# Ranking nanobody variants against a DUF1330 protein

The target is a DUF1330 domain-containing protein from Alphaproteobacteria.

Target sequence: MTAHVIVIAKPDPGKAAGAKKYAESVQPLLKAAGVAPKLKGPIVETLAGKSSPATALVLEFPDHAAAKAFFEQEAYQDLIPLRDDSFLHMEIHILGPSA

Starting nanobody, numbered sequentially along its chain: QVQLQESGGGLVQAGGSLRLSCAASGRIPDLVLMGWYRQAPGKEREFVATIVDGDITNYADSVKGRFTISRDNAKNTVYLQMNSLKPEDTAVYYCAATFAWLLPLLSPNEAYYGYWGQGTQVTVSS

A model of the two together, with the target as the first chain:
Amino acid sequence: MTAHVIVIAKPDPGKAAGAKKYAESVQPLLKAAGVAPKLKGPIVETLAGKSSPATALVLEFPDHAAAKAFFEQEAYQDLIPLRDDSFLHMEIHILGPSA
Amino acid sequence: QVQLQESGGGLVQAGGSLRLSCAASGRIPDLVLMGWYRQAPGKEREFVATIVDGDITNYADSVKGRFTISRDNAKNTVYLQMNSLKPEDTAVYYCAATFAWLLPLLSPNEAYYGYWGQGTQVTVSS
Repeated sequence: MTAHVIVIAKPDPGKAAGAKKYAESVQPLLKAAGVAPKLKGPIVETLAGKSSPATALVLEFPDHAAAKAFFEQEAYQDLIPLRDDSFLHMEIHILGPSA
Repeated sequence: QVQLQESGGGLVQAGGSLRLSCAASGRIPDLVLMGWYRQAPGKEREFVATIVDGDITNYADSVKGRFTISRDNAKNTVYLQMNSLKPEDTAVYYCAATFAWLLPLLSPNEAYYGYWGQGTQVTVSS
């Protein structure tokens, strides 16, 4: 069953170069996995919540295991320090169904 | 390598109009965000307008209601229609682009843009 990943993010404006490098590094990994966003765009208004995130996207994977394997691969894992240093807010959730 | 080429600049009288174009060429990945920045003599470069997929736009307050950004995806081209021009609009106008999806696509922070044109001069006389 197809699985979806939702990403909600807000870069640290003081770390714009790092956020750019993270995004530019992840995009080829997604392309190599055959994944393109089903939905992407700026968040133009936040109706509830405290984080005021800047962007959202929805990624489509063949199944839950493929989504999990993407984020567990060494090439992605190596980017986590850069991600965590460069973003004030980053949520990455795999939507059902379960593996 | 992606190249951005601006055109459409020139001299115009106050109250007049100009339309700038910016075409992307070369090895073009999926174009995510294009925008316009400008730099007047002796000033820092400032944000003018951006456009994202789905025709979502953002404008600097100083140009809202006078400038309109648009795109032609088939030609990988973005346009800036500038109406009711004022002498303070005199500047070199730069096209900028990024192809990364996770960046804050409406942010005026120019550090998010990876590609820049060489600029086109717009001069508005009194």

All structures and outcomes here are computed rather than measured, so real binding may differ.

## Variant 1

What does F99D, from phenylalanine to aspartate in the binder's CDR3 loop, do to the starting design?

Prediction: The variant ranks far higher and becomes the current lead. The start has no reliable placement on the target, whereas Asp99 now makes a backbone hydrogen bond to target Gln27. It also lies near the like-charged target Glu24, so these contacts do not fully explain the gain.

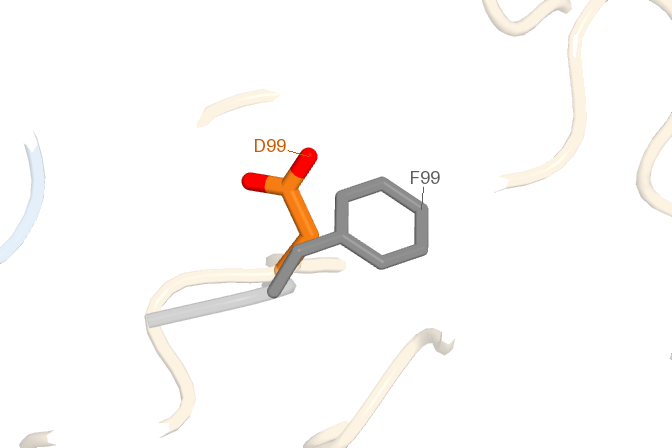
F99D, with the old side chain gray and the new one orange; no target residue, otherwise blue, is near enough to appear. Throughout, dashed lines are the polar contacts of just the one model drawn; the discussion ignores those that don't recur across predictions.

## Variant 2

How does the binder fare with P104I and G114S, both in CDR3?

Prediction: The calculation favors the pair, and both swaps are kept. Like the proline, Ile104 rests on target Lys40, Gly41 and Thr55, but it adds a backbone hydrogen bond to Thr55, plausibly through the amide hydrogen that proline lacks. Ser114 hydrogen-bonds to target Glu24, where glycine only grazed Lys20. Either swap could be responsible.

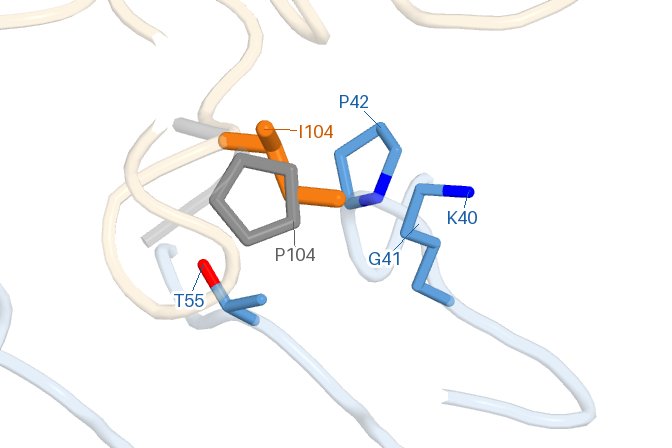
P104I beside target Lys40, Gly41, Pro42 and Thr55.

## Variant 3

What follows from combining A100N, W101V and L106R in CDR3?

Prediction: This design ranks far lower than the current lead. Asn100 gains hydrogen bonds to target Ala23 and Gln27, but Val101 loses the tryptophan's packing against Gln27, Leu30, Lys31, Ala36 and Leu57. Arg106 gives up target Pro42. Lost nonpolar contact is a likely cause, though no swap is tested alone.

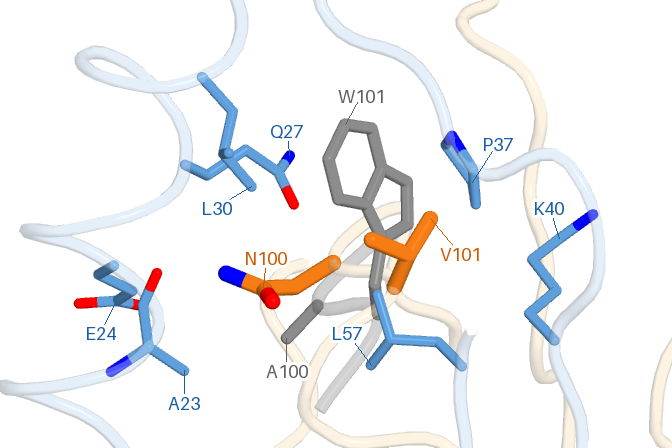
W101V and A100N among target Ala23, Gln27, Leu30, Pro37 and Lys40.

## Variant 4

V52T exchanges a methyl group for a hydroxyl in CDR2. Where does it rank?

Prediction: It ranks higher and is carried forward. Thr52 lies against target Pro42 just as valine did. Elsewhere, binder Ile104 gains Pro42, while Trp101 loses target Lys40 and Leu103 loses target Ala19. The hydroxyl shows no hydrogen bond to the target, leaving the reason unclear.

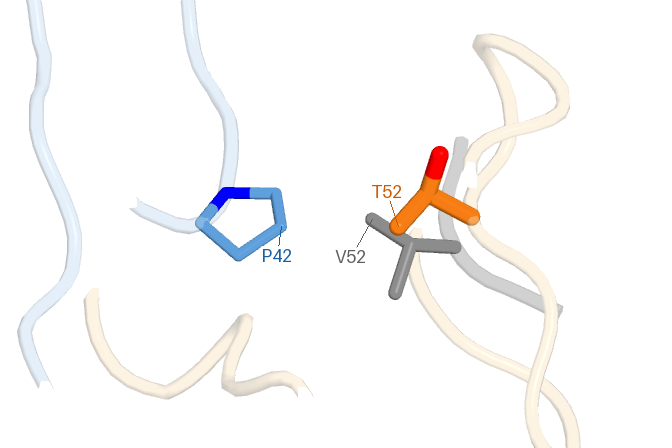
V52T next to target Pro42.

## Variant 5

What happens when neighboring CDR3 residues change through L103I and I104N?

Prediction: The pair is disfavored. Ile103 takes over the backbone hydrogen bond to target Thr55 but leaves the leucine's partners, Lys20 and Ala23. Asn104 sits against target Pro11 and Ala54, away from the Lys40 to Pro42 stretch that isoleucine covered. The loop appears to shift into a poorer fit.

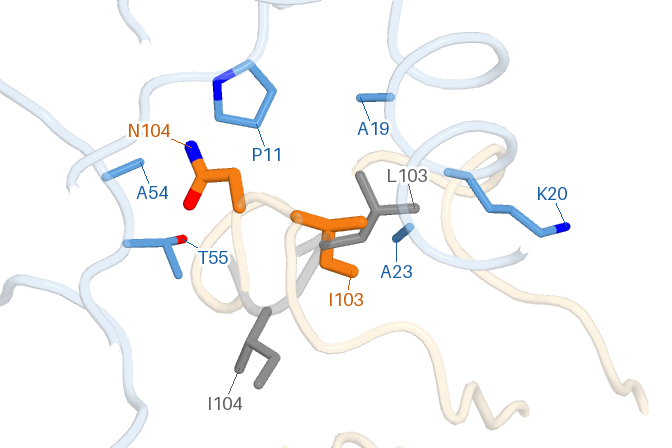
I104N and L103I near target Pro11, Lys20, Ala23, Ala54 and Thr55, with the old binder laid onto the new pose.

## Variant 6

How does T52L in CDR2 perform alongside D99N and L105D in CDR3?

Prediction: Together they rank far lower. Leu52 only brushes target Gly41 and Pro42, while Asn99 keeps the backbone bond to target Gln27. Asp105 loses the leucine's packing against target Pro11 and Ala54. A carboxylate probably suits that nonpolar patch poorly, although its share of the loss is unknown.

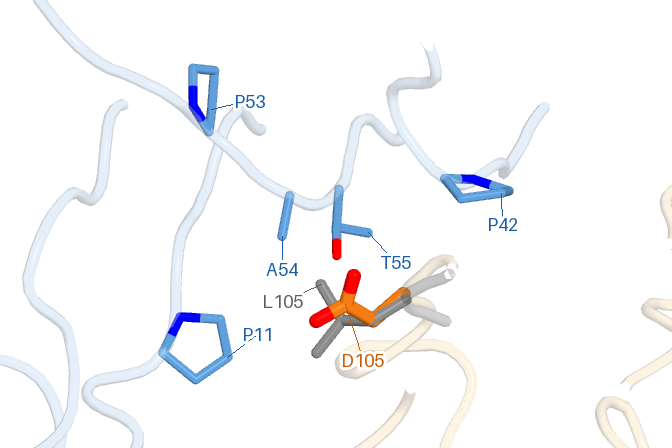
L105D with target Pro11, Pro42, Pro53, Ala54 and Thr55.

## Variant 7

What is the effect of three consecutive CDR3 swaps, W101H, L102H and L103Y?

Prediction: The calculation strongly disfavors them and finds no dependable binding arrangement. In the current lead, these binder residues cover a broad target surface that includes Tyr22, Ala23, Leu30, Pro37 and Leu57. More polar rings may be a poor match for so much hydrophobic surface.

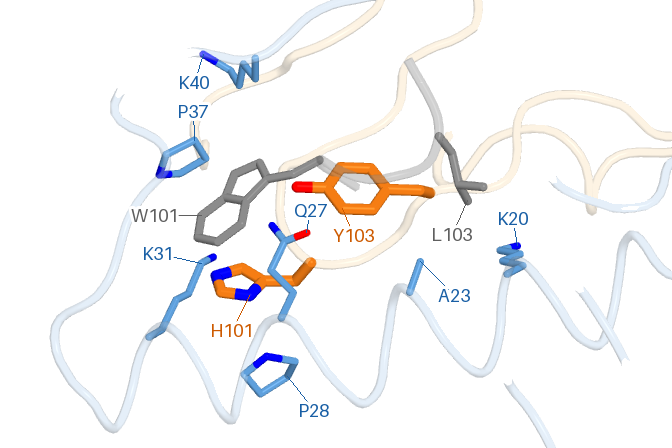
W101H and L103Y laid onto the earlier pose, near target Lys20, Ala23, Gln27, Lys31 and Pro37.

## Variant 8

How does W101Q, from an aromatic ring to a flexible amide, do by itself?

Prediction: It ranks far lower, and the binder can no longer be placed with confidence. Trp101 spans target Gln27, Leu30, Lys31, Ala36, Pro37 and Leu57, reaching helix, loop and strand. This single swap isolates the position and suggests that the broad indole ring anchors CDR3.

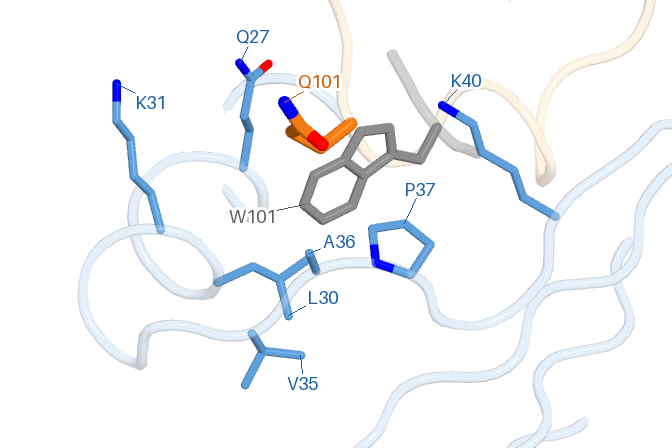
W101Q amid target Gln27, Leu30, Lys31, Ala36 and Pro37.

## Variant 9

What if W101T and L102W move the tryptophan one place along CDR3?

Prediction: The move is strongly disfavored. Trp102 retains target Tyr22 and Leu57 and adds Val7, Val26 and Leu30, but lacks the leucine's backbone bond to Thr55. Thr101 offers only a hydrogen bond to target Gln27, and binder Asp99 loses its own. The relocated ring apparently cannot make up for these losses.

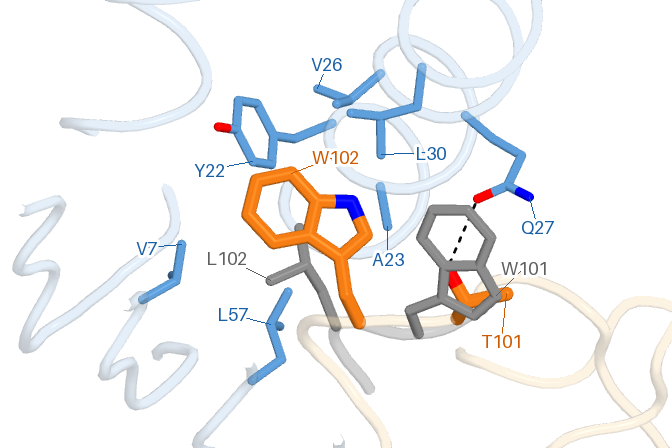
L102W and W101T with target Val7, Tyr22, Val26, Gln27, Leu30 and Leu57.

## Variant 10

What comes of enlarging a CDR3 side chain with L103W?

Prediction: The result ranks far lower. Trp103 keeps the leucine's target partners Lys20 and Ala23, adds Pro11, Ala19, Thr55 and Phe87, and hydrogen-bonds to the Ala19 backbone. However, binder Trp101 loses target Lys31 and Ala36, and binder Tyr112 loses Pro11. The larger ring may gain its contacts by displacing other parts of the loop.

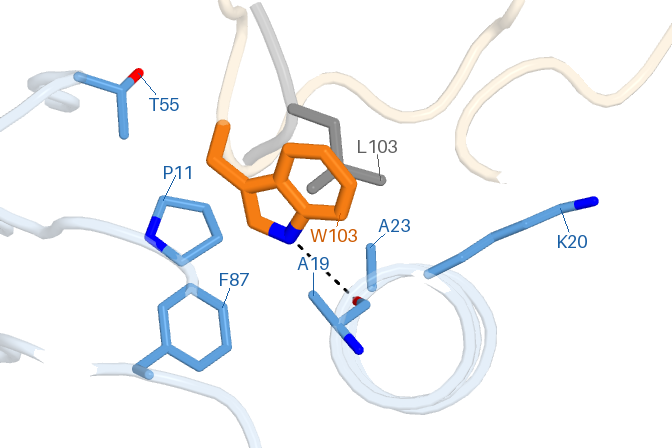
L103W among target Pro11, Ala19, Lys20, Ala23, Thr55 and Phe87.

## Variant 11

Where does the binder stand with D53L in CDR2 plus N109D and Y113F in CDR3?

Prediction: It ranks far below the current lead. Leu53 cannot form the aspartate's salt bridge to target Lys40, and Phe113 loses the tyrosine's backbone hydrogen bond to target Lys20. Asp109 still touches target Ala16. The two missing polar links are plausible causes, but their effects cannot be separated.

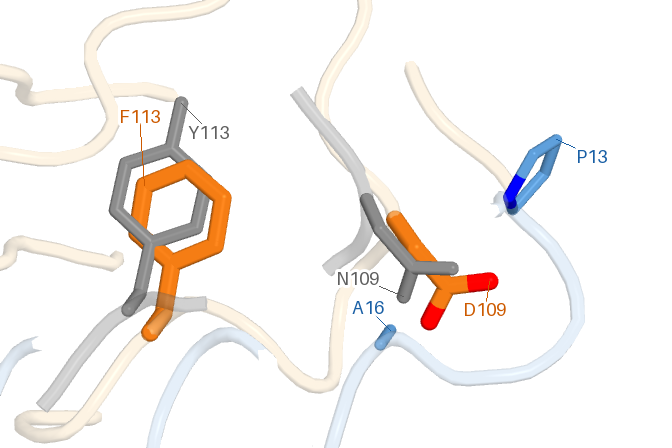
N109D and Y113F with target Pro13 and Ala16.

## Variant 12

A111E adds a negative charge to CDR3. How does the ranking respond?

Prediction: It stays about the same, and the swap is not adopted. Alanine only skims target Ala16 and Lys20, whereas Glu111 packs against Ala16 and makes a backbone hydrogen bond to Lys20. No salt bridge appears, and the closer contact brings no clear advantage.

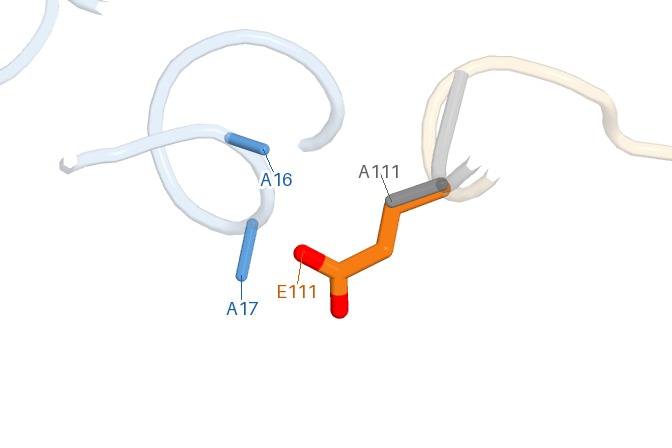
A111E beside target Ala16 and Ala17.

## Variant 13

What do two conservative CDR3 swaps, D99N and Y112F, do together?

Prediction: The variant ranks lower. Asn99 preserves the backbone bond to target Gln27, and Phe112 preserves packing against target Pro11 and Ala16. Binder Ser114, however, loses its bond to target Glu24, and Trp101 trades target Lys31 and Ala36 for Lys40 and Leu59. The cost may therefore be indirect.

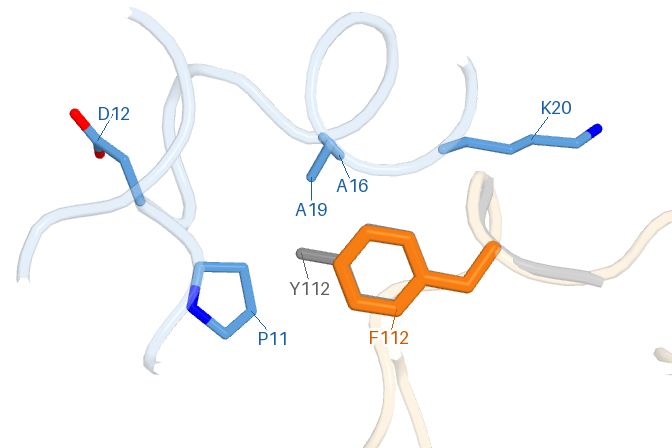
Y112F near target Pro11, Asp12, Ala16, Ala19 and Lys20.

## Variant 14

How does CDR3 respond to two acidic residues, introduced by A111D and Y113E?

Prediction: This combination is heavily disfavored, with no trustworthy pose. In the current lead, Ala111 lightly touches the target and Tyr113 makes a backbone bond to target Lys20. Removing the aromatic ring or clustering negative charges might unsettle the loop, but there are no new contacts to interpret.

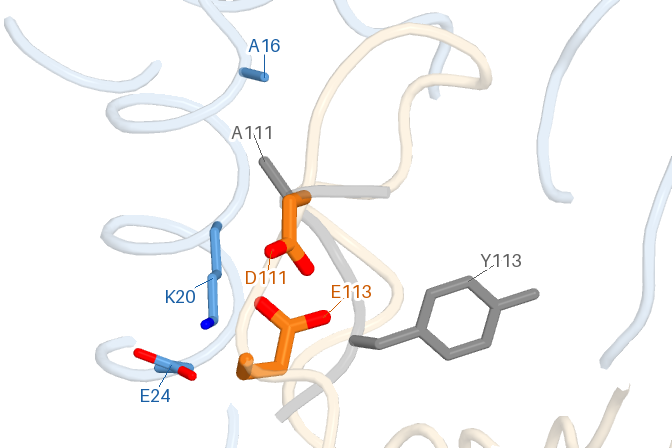
A111D and Y113E laid onto the earlier pose, with target Ala16, Lys20 and Glu24.

## Variant 15

What results from L31F in CDR1 together with A100L and A111E in CDR3?

Prediction: The design ranks higher and becomes the current lead with all three swaps. Leu100 packs against Ala23 and Glu24 on a target helix that alanine hardly reached, although binder Ser114 loses its Glu24 bond. Glu111 meets target Ala16 and Ala17 and bonds through its backbone to Lys20. Binder position 31 has no steady contact before or after. Since A111E alone changes little, Leu100 is a plausible contributor, though it is not isolated.

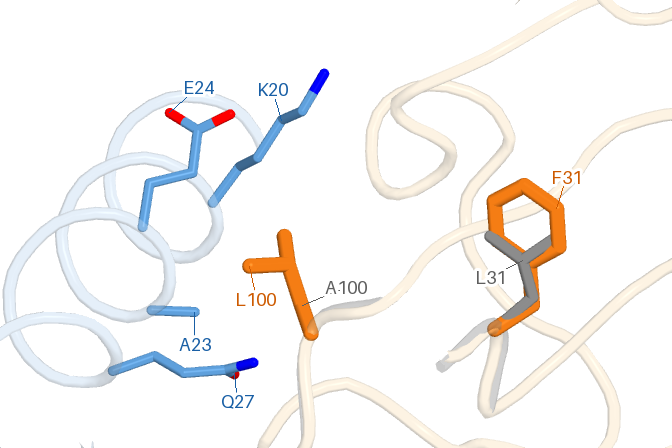
A100L and L31F, with target Lys20, Ala23, Glu24 and Gln27.

## Variant 16

What does trimming one carbon from CDR2 with I56V do?

Prediction: The ranking is essentially unchanged, so Ile56 stays. Valine holds on to target Pro42 but no longer reaches Val44, suggesting that this particular contact contributes little.

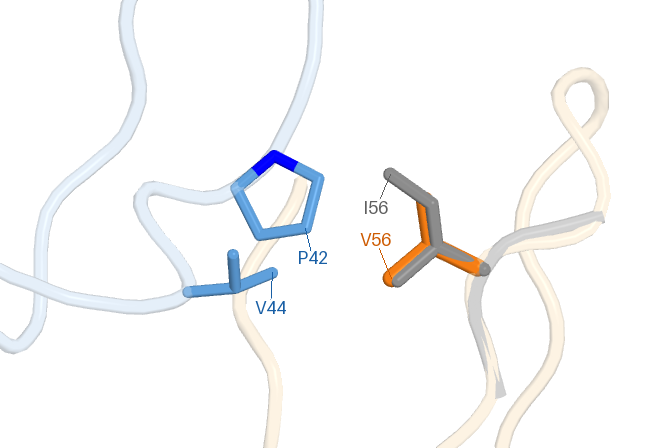
I56V beside target Pro42 and Val44.

## Variant 17

How does L105W in CDR3 compare with the current lead?

Prediction: The calculation disfavors it. Trp105 keeps the leucine's contacts with target Pro11 and Ala54 and adds Lys10, while binder Trp101 gains target Lys40. These contacts do not explain the drop, though the rigid ring may be harder to accommodate.

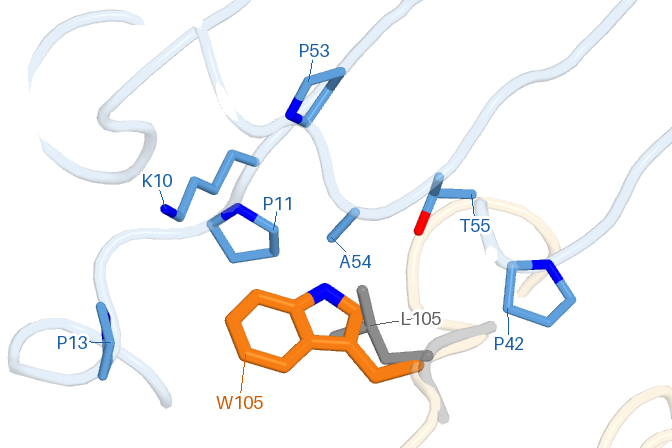
L105W among target Lys10, Pro11, Pro13, Pro42 and Ala54.

## Variant 18

What is the outcome of pairing L102I with I104Y in CDR3?

Prediction: The pair ranks lower. Ile102 exchanges target Leu57 for Val26 and Gln27, and its backbone bond moves from Thr55 to Gln27. Tyr104 reproduces the isoleucine's contacts, but binder Thr52 loses target Pro42. Either the altered branching at 102 or the added bulk at 104 could disturb the fit.

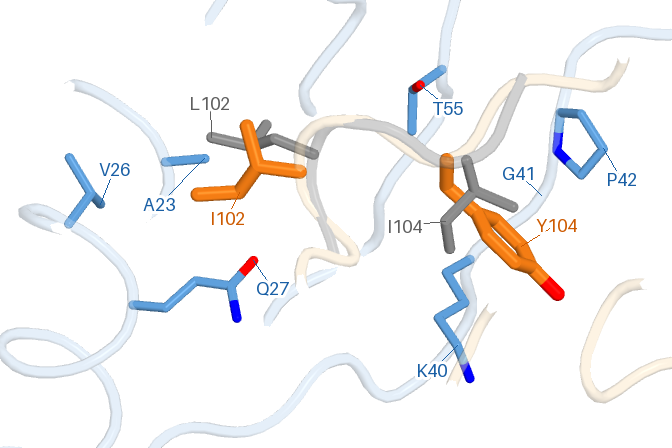
L102I and I104Y with target Ala23, Val26, Gln27, Lys40, Pro42 and Thr55.

## Variant 19

How does the binder do with D53Y in CDR2 and L102H in CDR3?

Prediction: It ranks far lower, and its position on the target becomes uncertain. The swaps remove both the charge that pairs with target Lys40 and the leucine that lies against target Tyr22, Ala23 and Leu57. Either loss could account for the result.

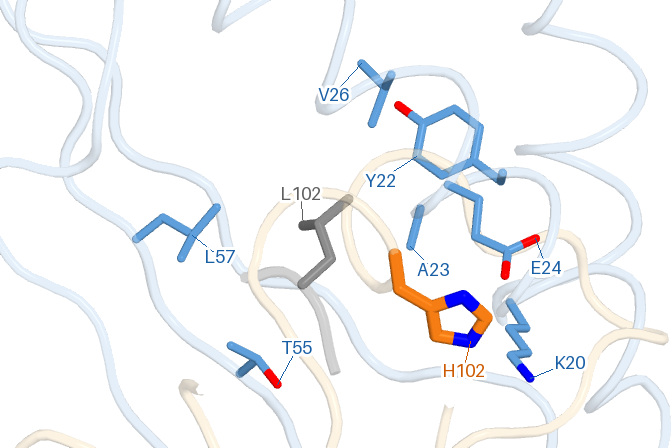
L102H laid onto the earlier pose, near target Tyr22, Ala23, Val26, Thr55 and Leu57.

## What this target wants from a binder

The best design overall is variant 15, which ranks far higher than the start and has a confidently predicted interface. It carries L31F, V52T, F99D, A100L, P104I, A111E and G114S.

Final sequence: QVQLQESGGGLVQAGGSLRLSCAASGRIPDFVLMGWYRQAPGKEREFVATITDGDITNYADSVKGRFTISRDNAKNTVYLQMNSLKPEDTAVYYCAATDLWLLILLSPNEEYYSYWGQGTQVTVSS

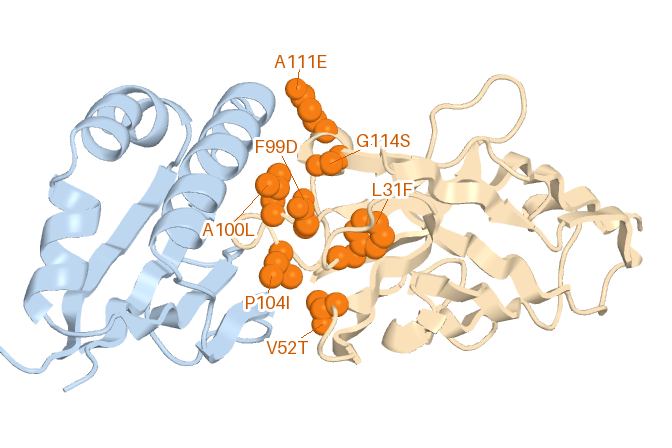
The final complex, with the target pale blue, the binder pale orange and side chains that differ from the start as orange spheres.

The predictions favor a hydrophobic CDR3 stretch from binder position 100 to 106. Trp101 appears to anchor it, with leucines at 100, 102 and 103 along the target helix around Ala23. Ile104 covers target Lys40 to Pro42, Leu105 meets Pro11 and Ala54, and Leu106 meets Pro42 and Val44. Backbone hydrogen bonds to target Gln27, Thr55 and Lys20 accompany this packing.

Around that core, the calculation prefers aspartate at binder position 99 and threonine at 52, each supported by a single swap. Keeping Asp53 opposite target Lys40, along with binder Tyr112 and Tyr113, also looks favorable, though that evidence comes from combined swaps. Binder position 56 accepts isoleucine or valine, and 111 accepts alanine or glutamate.

The predictions disfavor replacing Trp101 with smaller residues, putting tryptophan at 103 or 105, and combinations that bring polar side chains into the hydrophobic stretch. Fit seems to matter more than bulk, since a side chain can touch more of this target and still leave the design ranked lower.